Mutational analysis of a minibinder against an iron-molybdenum cofactor biosynthesis domain protein

The target was a dinitrogenase iron-molybdenum cofactor biosynthesis domain-containing protein from Desulfobacterales. Its binding site consisted mostly of loops, including the C-terminal tail, and the binder was a helical protein of 91 residues.

Target sequence: MIKRILIPISGDDVAPRFDLATEVLVILISRNNEIEEERTVVLPGASAEKLCHLILTENIHILICGAIEDEFYQFLKWKKVTIFDSVISSWQNAFDCYLNNTLSPGAILYPRIVENTPYQF

Starting binder sequence: SLEQFFRYVERDPDLKEFARELLAGKDPAEAYADYRERSGASRFRGAQPPIMEVMRDLFALLLAVYLGGEDDYGLTPEDKAEVEAFVERVR

This is the structural model for those sequences.
């Protein structure tokens, strides 16, 4: 079965905000996790509602995204979309982690630049 | 890379404004509180823990290069130049 993956992007990164994204990457993979198709869709404007509509009309199985409003998260979950939300990463690294079954919501996949910071807000 | 980190920050207008407030000398706890109000952060599913890590890293980098912190975290001259370039882009 072909899996259909959608990733809101900004340049090489997973878009930080689902609701502000104007470009999305749609990737189709085989059951062997081989890429069958990869295309970029440019949206006419940022709209979380229209992006949800696109996810449903494209029959997306997996959403990999940055911050997403809980309202839209719950809607897509109810529609049986698998969501890896709050990902801070290049889209390539996030996608590779998905393929290796190592991606989790909230993942930060850029190298940590500063270890053991003492600062708390 | 540090370039990737700063580009991520710049792509979020609320994180970019947080950085500007830190550069202007605003207290980090106050800047964080203002970020939460400005962004409507409570609306977002599970995003605050990773965003907090980004903010901590951002503040540490600005302290090391611009705000007079004692620890430079072993940053290379190239990394320090990236911090300086970021500051120039967001001012």
């Amino acid at each position: 079965m072909i899996k259909r993956i959608l990733i809101p992007i900004s340049g090489d990164d997973v878009a930080p905000r689902f609701d502000l994204a104007t470009e999305v990457l749609v990737i189709l993979i085989s059951r062997n996790n081989e890429i069958e198709e990869e295309r970029t869709v440019v949206l006419p404007g940022a709209s979380a509602e229209k992006l949800c509509h696109l996810i449903l009309t494209e029959n997306i199985h997996i959403l990999i995204c940055g911050a997403i409003e809980d309202e839209f998260y719950q809607f897509l979950k109810w529609k049986k979309v698998t969501i890896f939300d709050s990902v801070i990463s290049s889209w390539q690294n996030a996608f590779d982690c998905y393929l290796n079954n190592t991606l989790s919501p909230g993942a930060i996949l850029y190298p940590r630049i500063v270890e053991n910071t003492p600062y708390q807000f | 890379s540090l370039e990737q980190f700063f580009r991520y920050v710049e792509r979020d207008p609320d994180l970019k404004e947080f950085a500007r407030e830190l550069l202007a000398g605003k207290d980090p706890a106050e800047a964080y509180a203002d970020y939460r109000e400005r962004s409507g952060a409570s609306r977002f599913r599970g995003a605050q823990p990773p965003i907090m890590e980004v903010m901590r890293d951002l503040f540490a980098l600005l302290l090391a290069v611009y705000l007079g912190g004692e620890d430079d975290y072993g940053l290379t001259p190239e990394d320090k130049a990236e911090v300086e370039a970021f500051v120039e882009r967001v001012r």

All structures and outcomes below are predictions from a structural model, plausible but untested by experiment. Each design was made from, and compared with, the best sequence up to that point, called the reference.

Design 1. Q4P/F5L/Y8H/R56E was computed to be highly favorable and became the reference. In binder helix 1, P4 and L5 gained packing against target Y110, L5 also reached target I113, and H8 kept the tyrosine's contacts with target P16 and I88. In helix 4, position 56 traded hydrogen bonds to target Y119 and Q120 for a salt bridge with target R112. Binder D12 also paired with target R17. Better packing and charge matching may both have helped, but their effects were not separated.

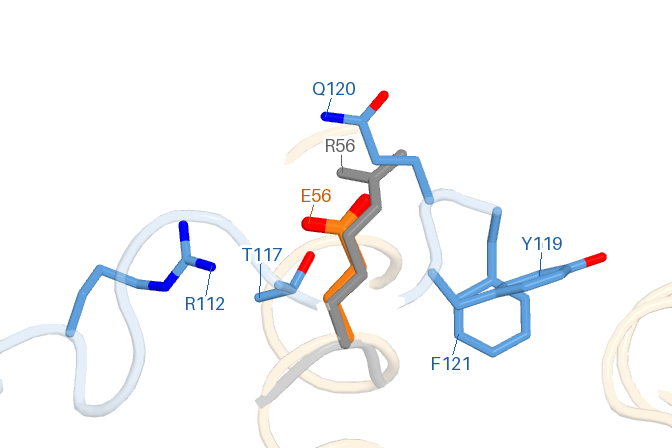
R56E is shown with target R112, T117, Y119, Q120 and F121, with the old side chain in gray, the new one in orange and target residues in blue. Dashes in these pictures mark polar contacts in a single prediction; the description keeps to bonds found in a majority of the models.

Design 2. E53Y left predicted binding about the same and was not kept. In helix 4, tyrosine lay against target I108 and R112 as glutamate had, but could not form the salt bridge to R112. That bridge seemed dispensable, perhaps because binder E56 and D57 also paired with this arginine.

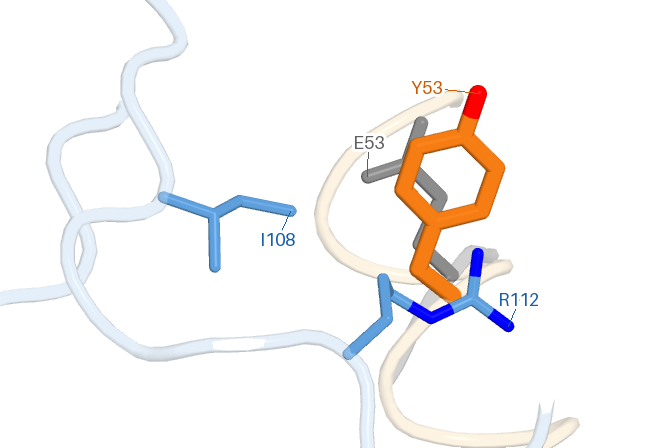
E53Y is shown beside target I108 and R112.

Design 3. With D12Q, predicted binding was weaker, and the reference stood. The aspartate, in the loop after helix 1, had formed a salt bridge with target R17. Glutamine touched target P16 and R17 but carried no charge, which suggested that contact alone could not replace the ion pair.

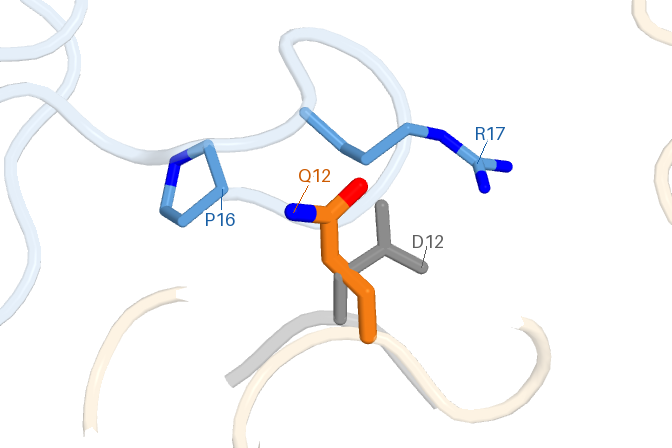
D12Q is shown with target P16 and R17.

Design 4. P13V/Y32M/R45V/L63W was computed to be highly unfavorable and was discarded. V13 only grazed target L20, while M32 and W63 lost steady contact with target F121 and P118, respectively. In the loop before helix 4, V45 preserved the backbone hydrogen bonds to target I68 and S86, but its nonpolar side chain could not reproduce arginine's hydrogen bond to target Y73. Any of these losses could have contributed.

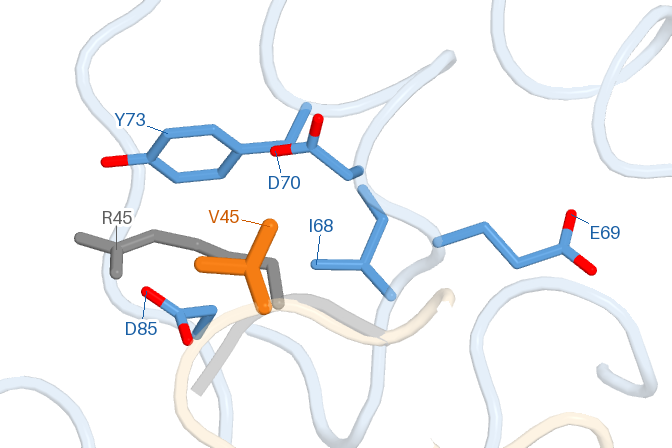
R45V is shown among target I68, E69, D70, Y73 and D85.

Design 5. R7Q weakened predicted binding, so arginine stayed. This helix 1 residue had formed a salt bridge with target D13, which the shorter, neutral glutamine scarcely reached. The lost charge pair was a likely cause, although some packing on the target's tail also disappeared.

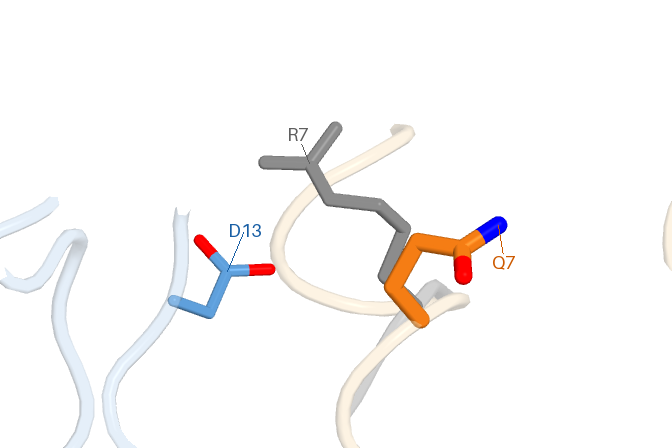
R7Q is shown next to target D13.

Design 6. D14Q was computed to be neutral and was not carried forward. Glutamine in helix 2 gave up the aspartate's salt bridge with target R17. Comparison with D12Q suggested that acidic residues sharing a partner need not matter equally.

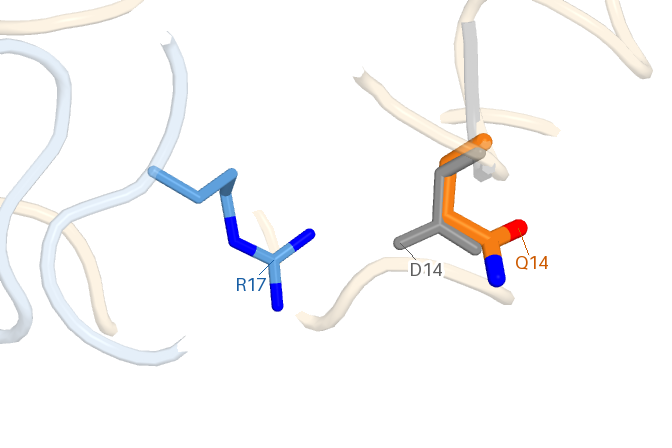
D14Q is shown with target R17.

Design 7. Y32K made no appreciable difference to predicted binding, and the reference was retained. From helix 3, lysine still rested on target F121 and added a hydrogen bond to its backbone. Packing was lost at binder L5, P28 and M52, possibly offsetting the new bond.

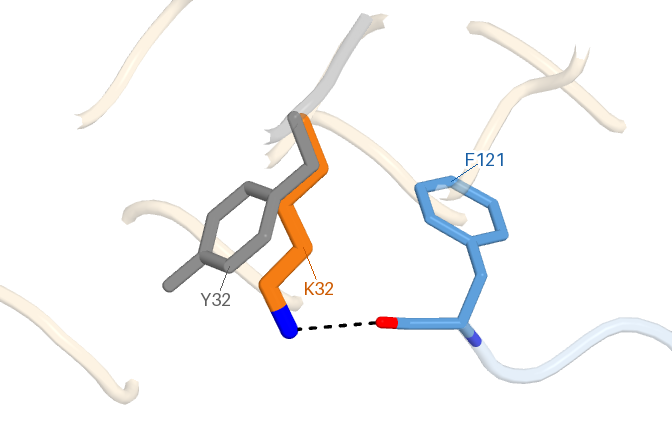
Y32K is shown beside target F121.

Design 8. For R11Q, predicted binding was stronger, and this design became the reference. The helix 1 arginine had made hydrogen bonds to target S10 and a salt bridge to target D13. Glutamine hydrogen-bonded to both and stayed against target P16. With binder R7 already supplying a countercharge for D13, a smaller neutral group may have fitted better, though the contacts did not establish why.

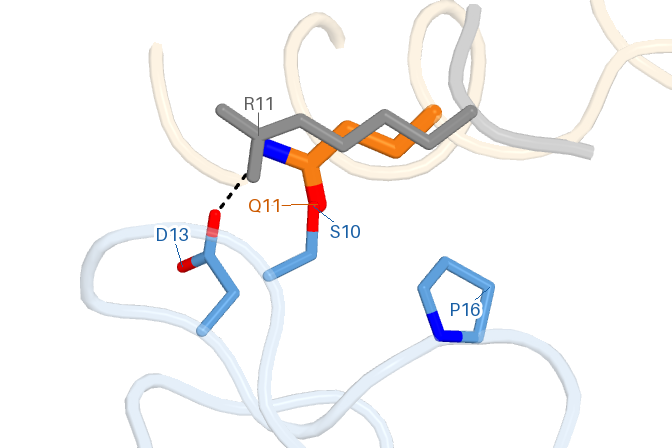
R11Q is shown with target S10, D13 and P16.

Design 9. M55W made predicted binding much weaker and was rejected. Methionine in helix 4 had packed against target F121, whereas tryptophan met target I88 instead. Binder F18 and P28 also lost their hold on F121. The bulky, rigid indole probably disrupted the hydrophobic cluster around the target's last residue.

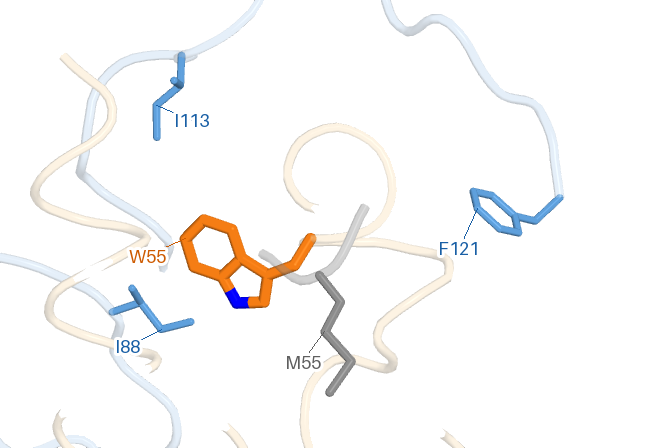
M55W is shown among target I88, I113 and F121.

Design 10. D12G/F18R/F44A/L63I was computed to be strongly unfavorable and was dropped. The binder could not be placed reliably, so its new contacts were unknown. In the reference, D12 had paired with target R17, F18 and L63 had touched target F121 and P118, and the loop residue F44 had lain across target R17, A67, I68 and E69. Removing a charge pair and both aromatic rings plausibly undermined several parts of the interface at once.

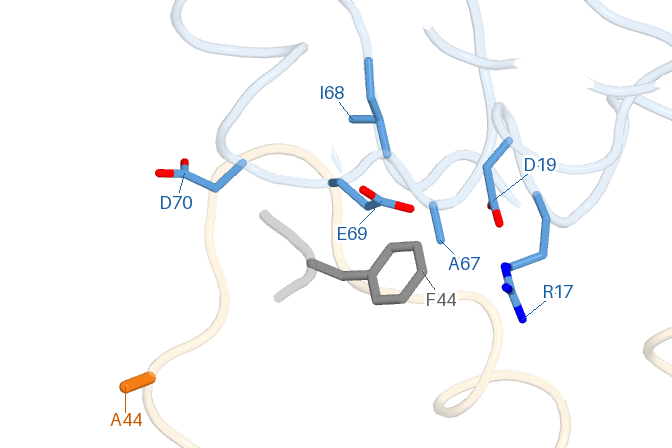
F44A, with the variant laid onto the earlier design's pose, is shown with target R17, D19, A67, I68, E69 and D70.

Design 11. Y73L, in the binder loop after helix 4, left predicted binding essentially unchanged and was not adopted. Tyrosine had covered target V114 and P118, while leucine only brushed target I113. Either that packing mattered little, or a new hydrogen bond from binder D57 to the target V114 backbone compensated.

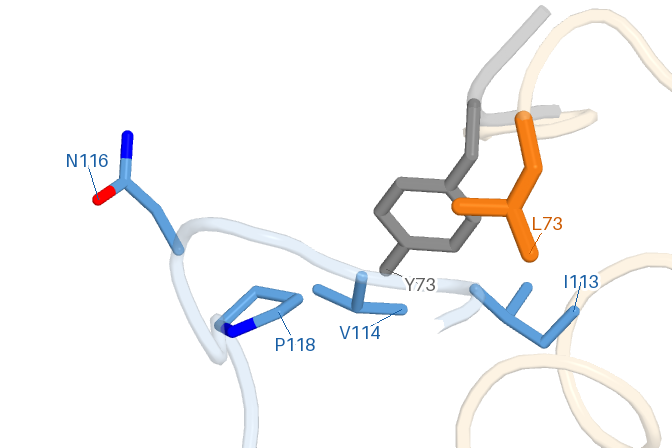
Binder Y73L is shown with target I113, V114, N116 and P118.

Design 12. L63F was computed to be unfavorable, and leucine remained. Both side chains reached target P118 from helix 4, so the local contacts did not explain the result. A salt bridge between binder R45 and target D85 was lost, hinting that the larger ring may have shifted the fit elsewhere.

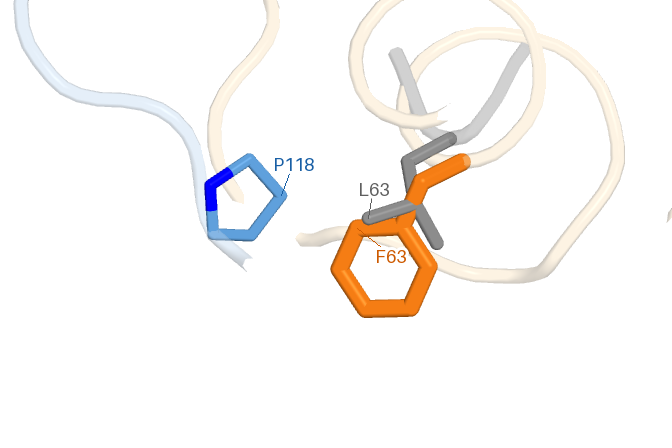
L63F is shown next to target P118.

Design 13. With L2S/P4A/R43L/E53A, predicted binding stayed level, and the reference was kept. S2 largely withdrew from target I113, as did A53 from target I108 and R112, while A4 still met target Y110. L43 lost the salt bridge to target E69 but kept the backbone hydrogen bond to target D70. It also removed a positive charge near target R17, which may have balanced the losses.

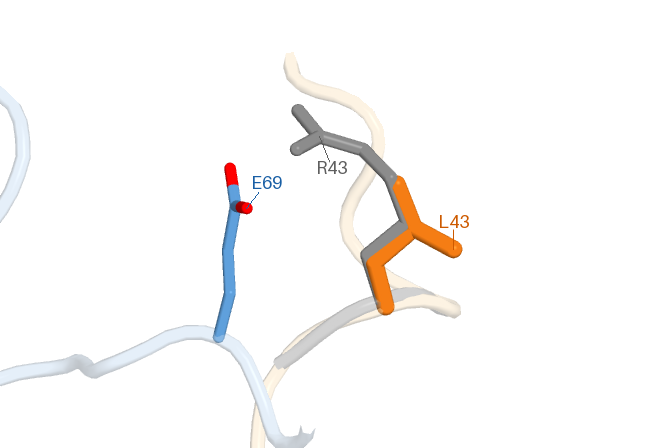
R43L is shown beside target E69.

Design 14. L2M/F18N/F59L/L63F gave far weaker predicted binding and was set aside. M2 maintained contact with target I113, but the other mutations loosened the grip on the end of the tail. N18 and L59 no longer engaged target F121, L59 hardly reached target Y119, and F63 lost target P118. Reduced hydrophobic enclosure was a likely cause, although only L63F had been examined alone.

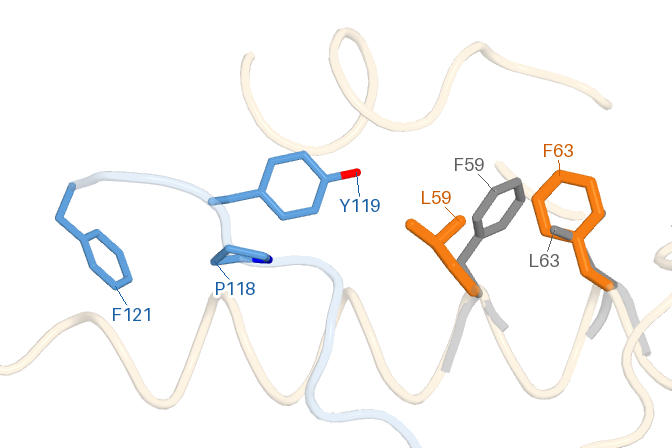
F59L/L63F is shown with target P118, Y119 and F121.

Design 15. A29M/E56V/F59R/Y73M was computed to be roughly neutral and did not replace the reference. V56 gave up the salt bridge to target R112 but packed against target V114, P118 and F121. M29 and R59 both touched target F121, without the earlier contacts to target Y119, and M73 moved to target I113. The tail apparently accepted an alternative packing arrangement in which F121 remained surrounded.

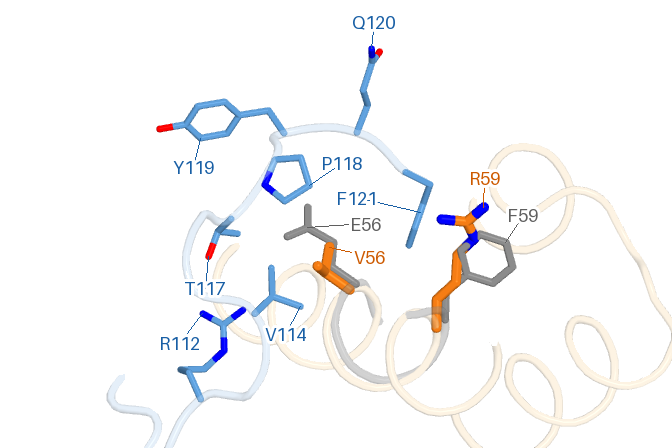
E56V/F59R is shown with target R112, V114 and T117 through F121.

Design 16. Q11N/P28K/M52S/E56F was computed to be unfavorable and was not retained. N11, a methylene shorter than glutamine, lost the hydrogen bonds to target S10 and D13. K28 lost target Y119, S52 shifted from target F121 to Y119, and F56 exchanged the salt bridge with target R112 for packing on target V114. Since design 15 had tolerated losing that bridge, the other changes were plausible contributors, but none was isolated.

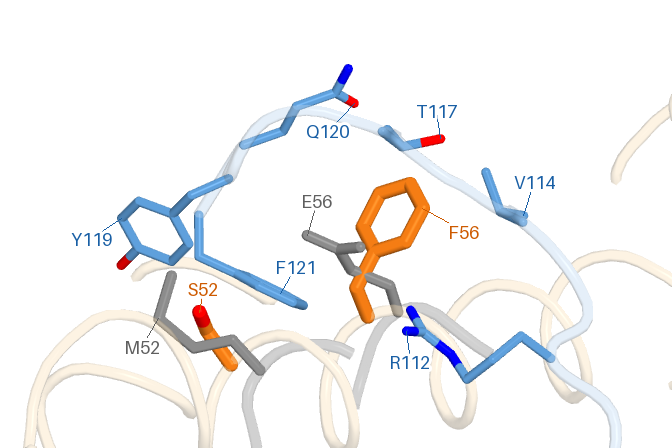
E56F/M52S is shown with target R112, V114, T117, Y119, Q120 and F121.

The best overall was design 8, carrying Q4P/F5L/Y8H/R11Q/R56E, with much stronger predicted binding than the starting binder.

Final binder sequence: SLEPLFRHVEQDPDLKEFARELLAGKDPAEAYADYRERSGASRFRGAQPPIMEVMEDLFALLLAVYLGGEDDYGLTPEDKAEVEAFVERVR

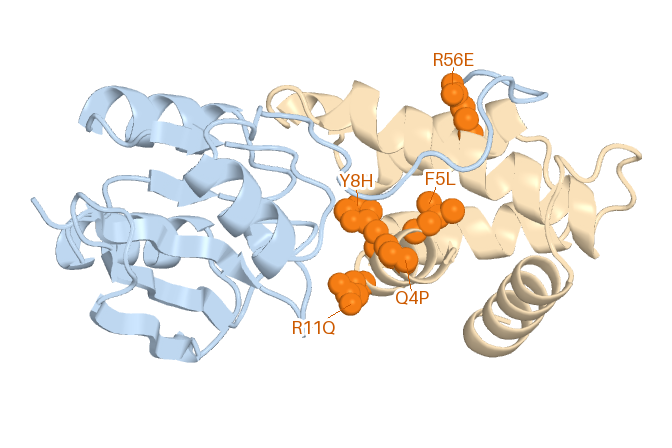
The final complex is shown with the target in pale blue, the binder in pale orange and side chains that differ from the start as orange spheres.

The predictions favored a binder that cradled the target's tail, especially P118, Y119 and F121, in hydrophobic side chains of suitable size. Binder F18, P28, M55, F59 and L63 lined this surface, with the most direct evidence for methionine at 55 and leucine at 63. Binder P4 and L5 against target Y110, and E56 near target R112, belonged to a favorable set of mutations, although positions 4 and 56 accepted substitutes in combination.

On the polar side of the site, the predictions favored a positive residue at binder position 7 for target D13, an acid at 12 for target R17, and glutamine at 11 to reach target S10 and D13. Binder F44 and R45 held the region around target I68, though they were mutated only alongside other residues. The salt bridges from binder positions 14, 43 and 53 appeared optional. The changes to avoid, on these predictions, were bulky aromatic rings at 55 or 63, loss of charge at 7 or 12 and, less certainly, polar replacements for F18.